# Reviewing an antibody Fv against a Pirellulaceae carboxypeptidase regulatory-like domain

The site posed a mixed chemical problem: its strands exposed small nonpolar side chains among charged residues and glycine-containing loops. A binder had to cover the greasy surface while leaving neighbouring polar groups with water or a partner. The target was a carboxypeptidase regulatory-like domain-containing protein from Pirellulaceae, possibly a single domain of it.

Target sequence: MKNRFLVVLLFGSLLLVGCQGGDTEAVTGTVTLDGTPLPNAEIVFTPEEGGRPGSAITNDSGKYDLRYTVDKPGAPAGKYTVVIRTGTSKLGSDGSEVKVPEVVPAKYNRKTELTAEIIDGRTNQFDFDLKSSN

Starting Fv: VH: EVQLVQSGAEVKKPGSSVKVSCKASGYDFSSDYISWVRQAPGQGLEWMGEIFPILDTTYYAQKFQGRVTITADESTSTAYMELSSLRSEDTAVYYCARLPQVHFGILYWGQGTLVTVSS VL: NFMLTQPHSVSESPGKTVTISCTRSSGSITTNYVQWYQQRPGSAPTTVIYRHDERPSGVPDRFSGSIDSSSNSASLTISGLKTEDEADYYCQSYDNSLVEWVFGGGTKLTVL

In silico complex, binder last:
């Protein structure tokens, strides 16, 4: 393939499940906004070569542990586009939709410039130090 | 409140294509996945594919790979599903549906669009 | 890849409790969240359970979901059954290897 592209960029197809289906790498990190830990932010790691995204929600310290499935942490090795947002609907304890204001600038979500590369056999820690101003 | 409003019923000939629209309101359209699910008369629900509008990333069920194209237009908050090379067994109600977070499953359904393929 | 198998039909009397099963054919039911959808005749589906056991706003607490690892199944339980609960019910989960959502075949609930 691949990168020539070829447009052909076919992503993806090819059941290039070249990721090892069941094998993931642990992925952790922190998120701050203007130097302050950002709690309750959703982080989505979307693979550039196709496949299932990984996701997480930051805790009160702004820390996250990425999940691939309910049972499996992390994500397969590869290159990822990263989206971070707080404005997602959070479901309350009674199942109702709780709207949370978006405080993360578009350059980290709708127009994200964030990327990460998950590497097999290495520490995959990605800390995102976000700025609310340009 | 979240709403998904789909385009009206269509009657199509075998071999043609259909494009169903799904206009979203009441949330940030780009933030959630939009799935497409169909139901043939008297049959169960069948997932066709989905799109993540922020990244324009699409996922298609293997059964429909090569015949289905899912797109999104953020400026109009509208998702589209186009199914080509229609056959009589493609007669079904087509639903769009919103997944508010990755891995959550569907929370909100559109009203459905009947597509009839008469042979 | 896997299938989700549901009974074709179940029935029970008003005021009683019914349980609808959803059995995963390969891999563990615990791997991904299970959702449940209710579809009354002529209507779009609505979500009654998501993330195994959580209810969207407006769904009565007599609807509950559960997972059983030993039988590799999910269950929808409806207590205090009402005639308005008569509908088709579908379970759903995710297939990581195909990168696809999978629906069960559906169960027709009759309230006698």
């Amino acid at each position: 393939m691949k990168n020539r592209f070829l447009v052909v960029l076919l992503f993806g197809s090819l059941l290039l499940v070249g990721c090892q289906g069941g094998d993931t790498e642990a992925v952790t990190g922190t998120v701050t906004l203007d130097g302050t830990p950002l709690p309750n932010a959703e982080i989505v790691f979307t693979p550039e070569e196709g496949g299932r995204p990984g996701s997480a929600i930051t805790n009160d310290s702004g820390k996250y542990d990425l999940r691939y499935t309910v049972d499996k942490p992390g994500a397969p090795a590869g290159k990822y586009t990263v989206v971070i947002r707080t404005g997602t609907s959070k479901l309350g304890s009674d199942g109702s939709e709780v709207k949370v204001p978006e405080v993360v600038p578009a350059k980290y979500n709708r127009k994200t410039e964030l990327t990460a590369e998950i590497i097999d056999g290495r520490t995959n820690q990605f800390d995102f130090d976000l700025k609310s101003s340009n | 409140e979240v709403q998904l409003v789909q385009s009206g019923a269509e009657v199509k000939k075998p071999g043609s294509s259909v494009k169903v629209s799904c206009k979203a309101s009441g949330y940030d359209f780009s933030s959630d996945y939009i799935s497409w699910v169909r139901q043939a008369p008297g049959q169960g629900l069948e997932w066709m594919g989905e799109i993540f509008p922020i990244l324009d990333t699409t996922y298609y069920a293997q059964k429909f790979q090569g015949r289905v194209t899912i797109t999104a237009d953020e400026s109009t908050s509208t998702a589209y599903m186009e199914l080509s090379s229609l056959r009589s067994e493609d007669t079904a109600v087509y639903y769009c549906a919103r997944l508010p977070q990755v891995h959550f499953g569907i929370l909100y359904w559109g009203q459905g669009t009947l597509v009839t393929v008469s042979s | 890849n896997f299938m989700l198998t549901q009974p074709h039909s179940v029935s029970e009397s008003p005021g009683k409790t019914v349980t609808i099963s959803c059995t995963r054919s390969s891999g563990s039911i615990t791997t991904n969240y299970v959702q449940w959808y209710q579809q009354r005749p002529g209507s779009a589906p609505t979500t009654v359970i998501y993330r195994h056991d959580e209810r969207p706003s407006g769904v009565p607490d007599r609807f509950s979901g559960s997972i059983d690892s030993s039988s590799n199944s999910a269950s929808l339980t409806i207590s205090g059954l009402k005639t308005e609960d008569e509908a088709d019910y579908y379970c759903q989960s995710y297939d990581n290897s195909l990168v696809e959502w999978v629906f069960g075949g559906g169960t027709k609930l009759t309230v006698l």

Every structure and effect on binding described here was computed, not measured. Numbering is sequential along each chain. Binder residues carry VH or VL, and residues without a chain label belong to the target.

In the starting design, the first lead, CDR-H2 lay over Thr46, Thr81 and Val83. CDR-H3 and VL loops surrounded Arg52, while VH Asp28 and VH Arg98 formed salt bridges with Arg110 and Glu97, respectively.

## Round 1: VL Y33V

With VL Y33V, predicted binding was weaker, and the change was dropped. The CDR-L1 tyrosine had rested against Val70, which valine hardly reached, and VH Gln101 lost its packing on Glu42. The position probably needed the ring's reach.

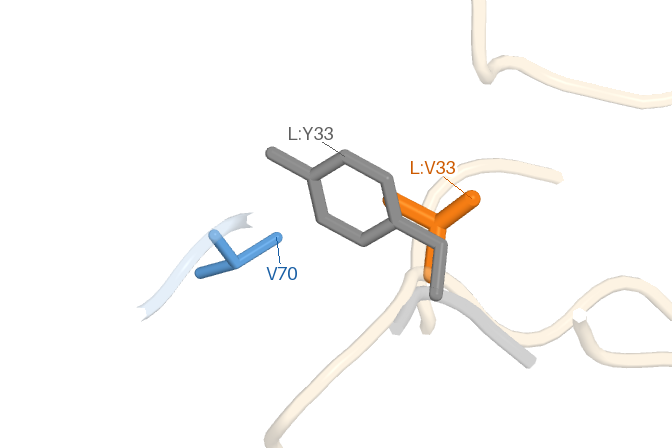
VL Y33V is shown near Val70, with the old side chain gray, the new one orange and target residues blue. Dashes in these pictures mark polar contacts in a single prediction; a bond that most other predictions lack is treated as absent in the text.

## Round 2: VH Y59R

VH Y59R was expected to hurt and was not kept. The CDR-H2 tyrosine had hydrogen-bonded to the Gly51 backbone, whereas arginine only grazed that residue. VH Ile54 also shifted from Arg110 to Arg85. A flexible cation may have been a poor substitute so near Arg52.

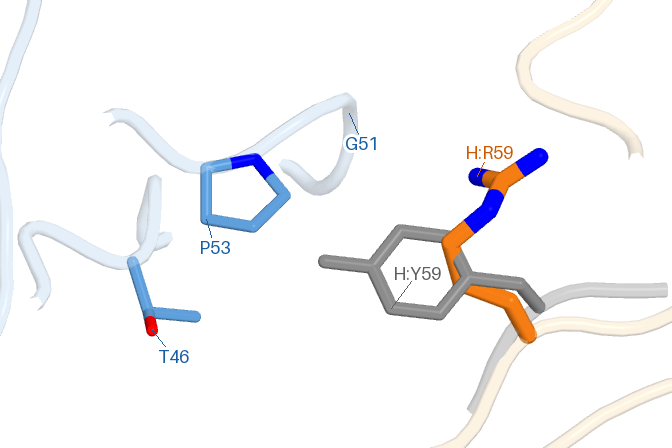
VH Y59R is shown with Thr46, Gly51 and Pro53.

## Round 3: VH Y33V + VL N32E

VH Y33V + VL N32E was predicted to be tolerated, without displacing the current lead. In CDR-L1, glutamate turned a hydrogen bond with Arg52 into a salt bridge and packed against Thr69. In CDR-H1, valine gave up a marginal contact with Pro53, and packing on Thr81 and Ser55 disappeared elsewhere. Gains and losses may have cancelled.

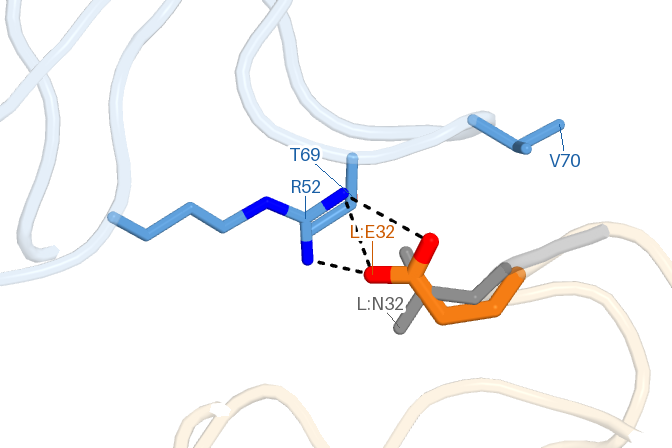
VL N32E is shown with Arg52, Thr69 and Val70.

## Round 4: VL N32Y

VL N32Y left predicted binding about the same and was set aside. Tyrosine lay against Arg52 and Thr69, but Arg52 lost its hydrogen bonds from VL Asn32 and VL Asn96. Packing apparently made up for the polar contacts.

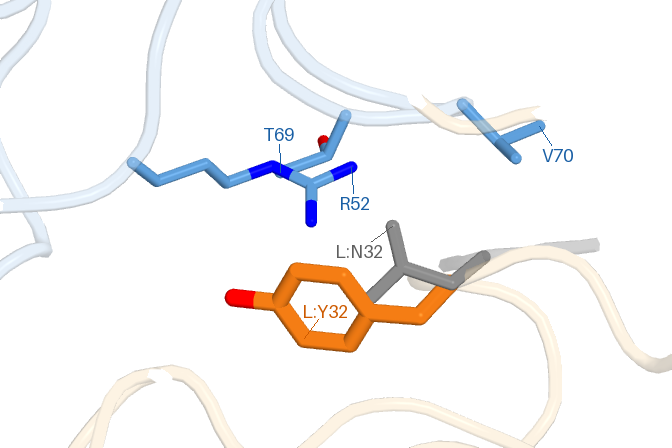
VL N32Y is shown beside Arg52, Thr69 and Val70.

## Round 5: VH F52W + VL P56R

VH F52W + VL P56R was expected to be a stronger binder and became the current lead. In CDR-H2, phenylalanine had only brushed Val44 and Thr46, while the larger tryptophan settled onto Val44 and Val83. In CDR-L2, arginine replaced proline's faint contact with a hydrogen bond to the Gly95 backbone. Either change could have outweighed the losses, which included VH Val102 packing on Val44 and the bond from VL Asn32 to Arg52.

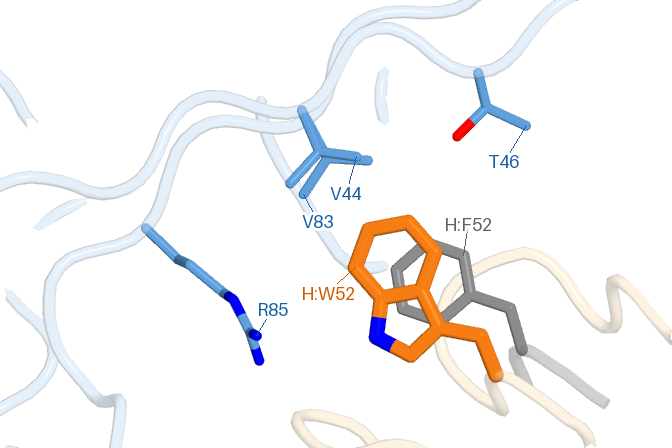
VH F52W is shown with Val44, Thr46, Val83 and Arg85.

## Round 6: VH S30G

VH S30G was predicted to be neutral, so the current lead stood. Serine and glycine alike only skimmed Arg110, suggesting that this CDR-H1 side chain contributed little.

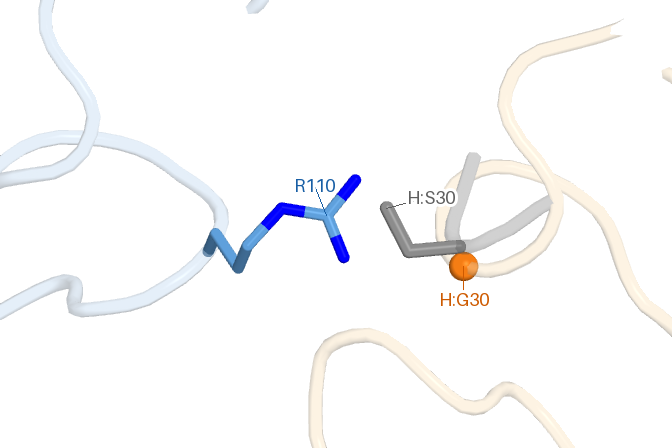
VH S30G is shown near Arg110.

## Round 7: VH P100L

Predicted binding was essentially unchanged by VH P100L, which was not adopted. Leucine preserved this CDR-H3 position's packing on Ser89 and also reached Leu91, but the added nonpolar contact brought no evident benefit.

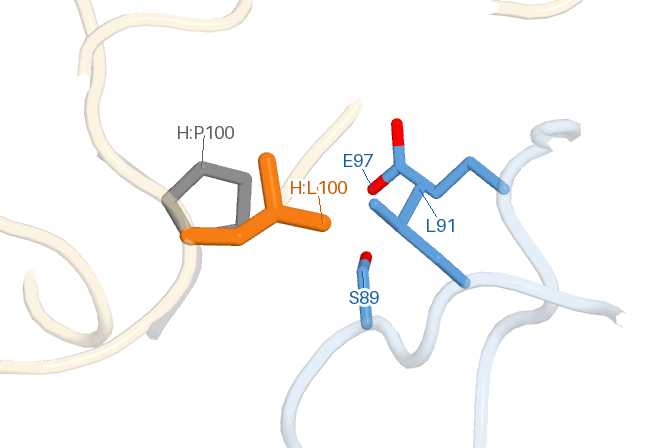
VH P100L is shown with Ser89, Leu91 and Glu97.

## Round 8: VH W52T + VH L55Y

VH W52T + VH L55Y was predicted to be severely damaging and was discarded. Threonine made no lasting contact where tryptophan had covered Val44 and Val83. Tyrosine reached those valines and hydrogen-bonded to Glu42 and Arg85, but abandoned leucine's contacts with Thr46 and Thr81. The VH Asp28 salt bridge also broke. Removing the indole was a plausible cause, though neither change was tested alone.

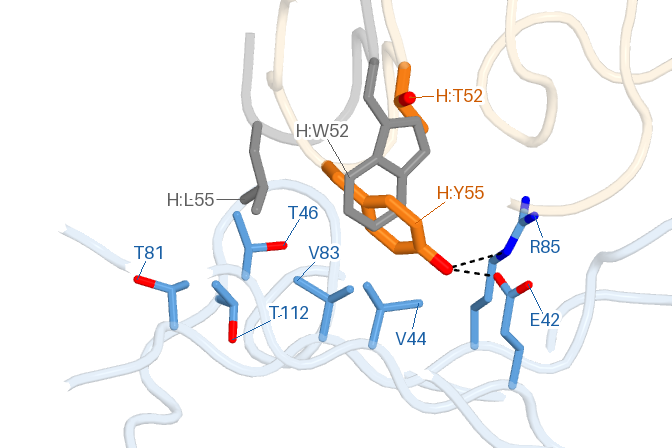
VH W52T + VH L55Y is shown with Glu42, Val44, Thr46, Thr81, Val83 and Arg85.

## Round 9: VH I54D + VH Q101E

VH I54D + VH Q101E was expected to be a weaker binder and went no further. Aspartate gained a salt bridge to Arg85 but lost isoleucine's packing on Val83, while VH Asp28 lost its bridge to Arg110. In CDR-H3, glutamate made only glancing contacts, as glutamine had. The new ion pair may not have repaid the cost of placing charge beside a nonpolar patch.

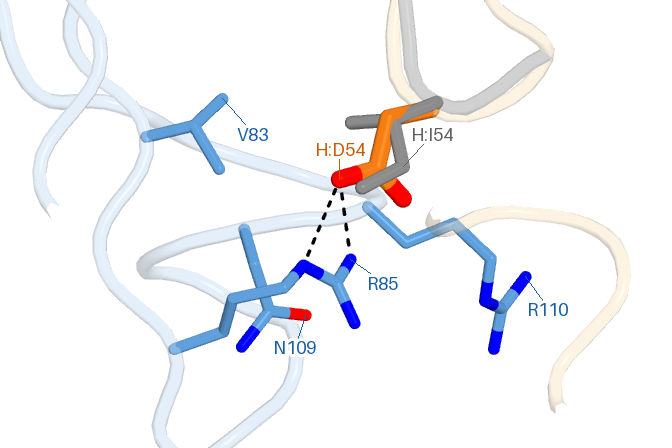
VH I54D is shown with Val83, Arg85, Asn109 and Arg110.

## Round 10: VH H103W

VH H103W was predicted to be tolerated, but was not carried forward. The CDR-H3 histidine had hydrogen-bonded to Arg52. Tryptophan instead bonded to Ser55 and spread across Arg52 and the loop from Arg67 to Val70. The contacts did not explain why this broader footprint gained nothing.

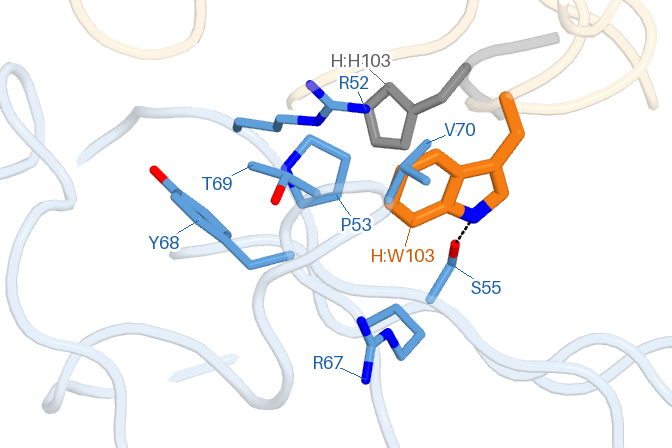
VH H103W is shown with Arg52, Ser55 and Arg67 through Val70.

## Round 11: VL T30K

VL T30K was expected neither to help nor to hurt, and threonine stayed. Lysine lost the CDR-L1 hydrogen bond to Asp71 and formed no salt bridge in its place, despite the complementary charge.

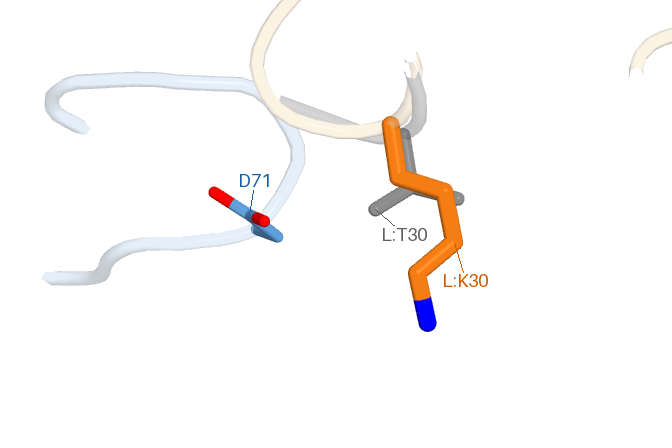
VL T30K is shown near Asp71.

## Round 12: VH L99R

VH L99R was predicted to be advantageous and joined the current lead. Neither leucine nor arginine made sustained contact with the target, but their CDR-H3 neighbours gained some. The VH Pro100 backbone hydrogen-bonded to Arg85, VH Val102 returned to Val44, and VH His103 packed against Thr69, although VH Tyr59 lost its bond to Gly51. The effect was probably indirect, through the loop's conformation.

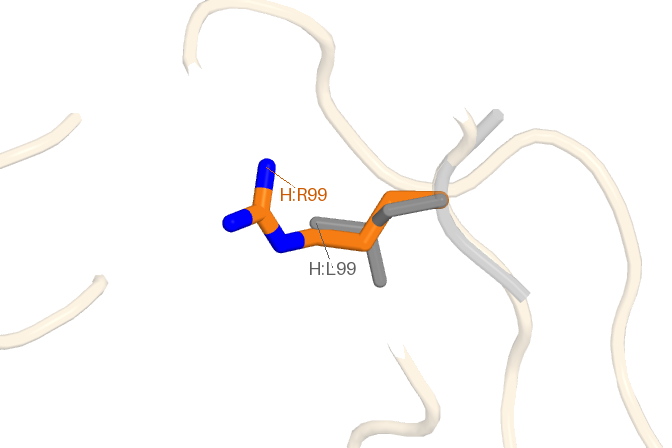
VH L99R is shown with no target residue close enough to draw.

## Round 13: VL T31E + VL N96D

With VL T31E + VL N96D, predicted binding held level, and the pair was left out. In CDR-L1, glutamate retained the bonds to Thr69 and Val70, which used the binder's backbone. In CDR-L3, aspartate still lay against Arg52 and Thr69 but lacked asparagine's hydrogen bonds to Arg52 and the Tyr68 backbone. Attraction to Arg52 may have compensated.

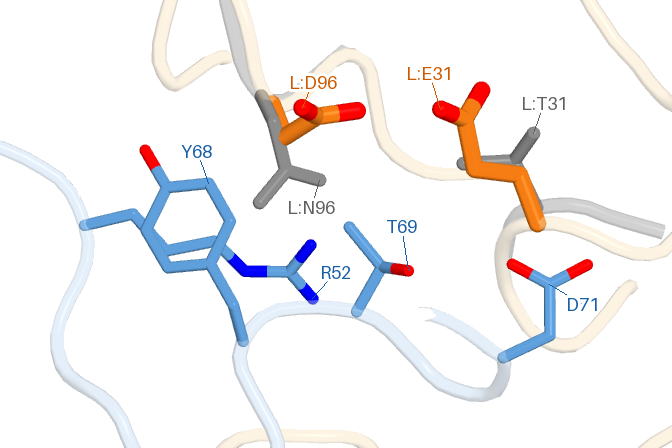
VL T31E + VL N96D is shown with Arg52, Tyr68, Thr69 and Asp71.

## Round 14: VH I54Y + VH P100R

Predicted binding was much weaker with VH I54Y + VH P100R, so both were rejected. Tyrosine kept isoleucine's partners and added Asn109. Arginine reached Glu97 and bonded to the Ser89 backbone, but proline's backbone bond to Arg85 vanished, as did neighbouring CDR-H3 packing on Glu42 and Thr69. Extra bulk at either position may have disturbed the fit.

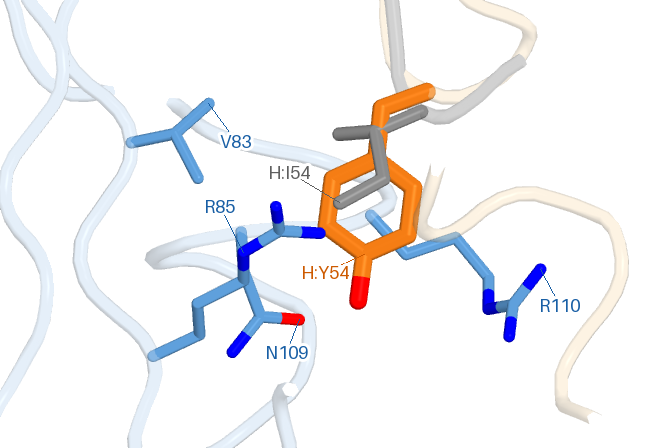
VH I54Y is shown with Val83, Arg85, Asn109 and Arg110.

## Round 15: VH W52L + VL N32L

VH W52L + VL N32L was expected to hurt greatly and was abandoned. The variant could not be placed reliably on the target, so its contacts were unknown. Tryptophan had covered Val44 and Val83, and asparagine had bonded to Arg52 and the Val70 backbone. Earlier tolerance at VL position 32 pointed toward the missing tryptophan, without proving it responsible.

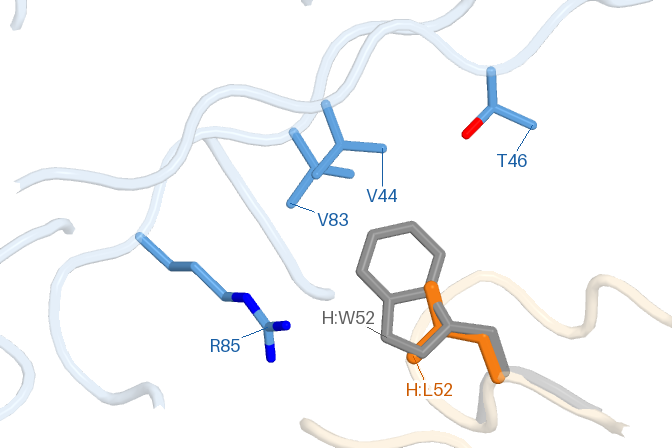
VH W52L is laid onto the earlier design's pose beside Val44, Thr46, Val83 and Arg85.

## Round 16: VL N96M

VL N96M was predicted to be damaging, and asparagine was retained. Methionine packed against Tyr68 and Thr69 but lost the hydrogen bonds to Arg52 and the Tyr68 backbone. VL Asn32 also released Arg52. Because aspartate had been tolerated without those bonds, albeit in a pair, polarity beside Arg52 seemed more important than any particular bond.

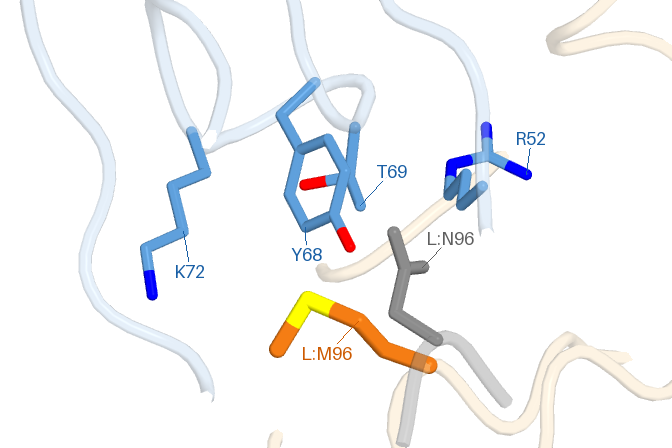
VL N96M is shown with Arg52, Tyr68, Thr69 and Lys72.

## Round 17: VL T30G

VL T30G made little difference to predicted binding and was not taken up. Like lysine, glycine lost the hydrogen bond to Asp71, which therefore appeared dispensable.

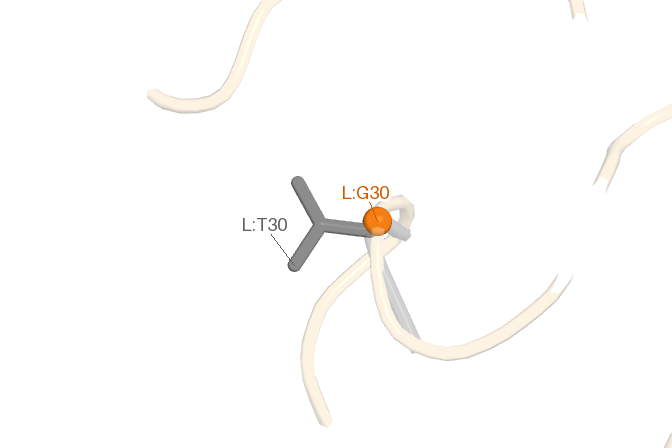
VL T30G is shown with the old binder laid onto the new pose and no target residue close enough to draw.

## The resulting design

The best design carried VH F52W + VH L99R + VL P56R. It was expected to be a much stronger binder than the start, and its interface was modelled with confidence.

Final Fv: VH: EVQLVQSGAEVKKPGSSVKVSCKASGYDFSSDYISWVRQAPGQGLEWMGEIWPILDTTYYAQKFQGRVTITADESTSTAYMELSSLRSEDTAVYYCARRPQVHFGILYWGQGTLVTVSS VL: NFMLTQPHSVSESPGKTVTISCTRSSGSITTNYVQWYQQRPGSAPTTVIYRHDERRSGVPDRFSGSIDSSSNSASLTISGLKTEDEADYYCQSYDNSLVEWVFGGGTKLTVL

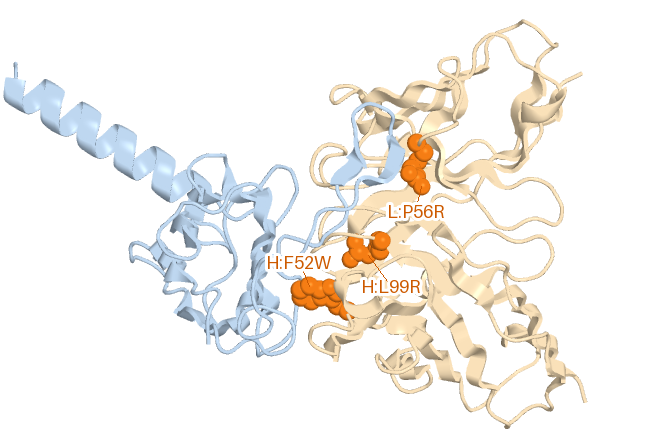
The whole complex shows the target in pale blue, the binder in pale orange and the changed side chains as orange spheres.

## What the predictions favoured

The predictions favoured nonpolar cover over Val44, Val83 and the adjacent threonines, supplied by a large aromatic at VH 52 and aliphatic side chains at VH 54 and VH 55, although all the evidence there came from paired changes. Around Arg52 and Val70, they favoured tyrosines at VH 59 and VL 33 and a small polar residue at VL 96. Arginine suited VH 99, apparently by shaping CDR-H3, and may have helped at VL 56 beside Gly95. The salt bridges from VH Asp28 and VH Arg98 remained in the final model but were never tested directly.

VH 30, VH 103, VL 30 and VL 32 accepted some variation. The changes to avoid were shrinking VH Trp52 or VL Tyr33, putting arginine at VH 59 or methionine at VL 96, and, less certainly, adding charge or bulk at VH 54 or arginine at VH 100. Extra contacts or a new salt bridge did not reliably strengthen predicted binding.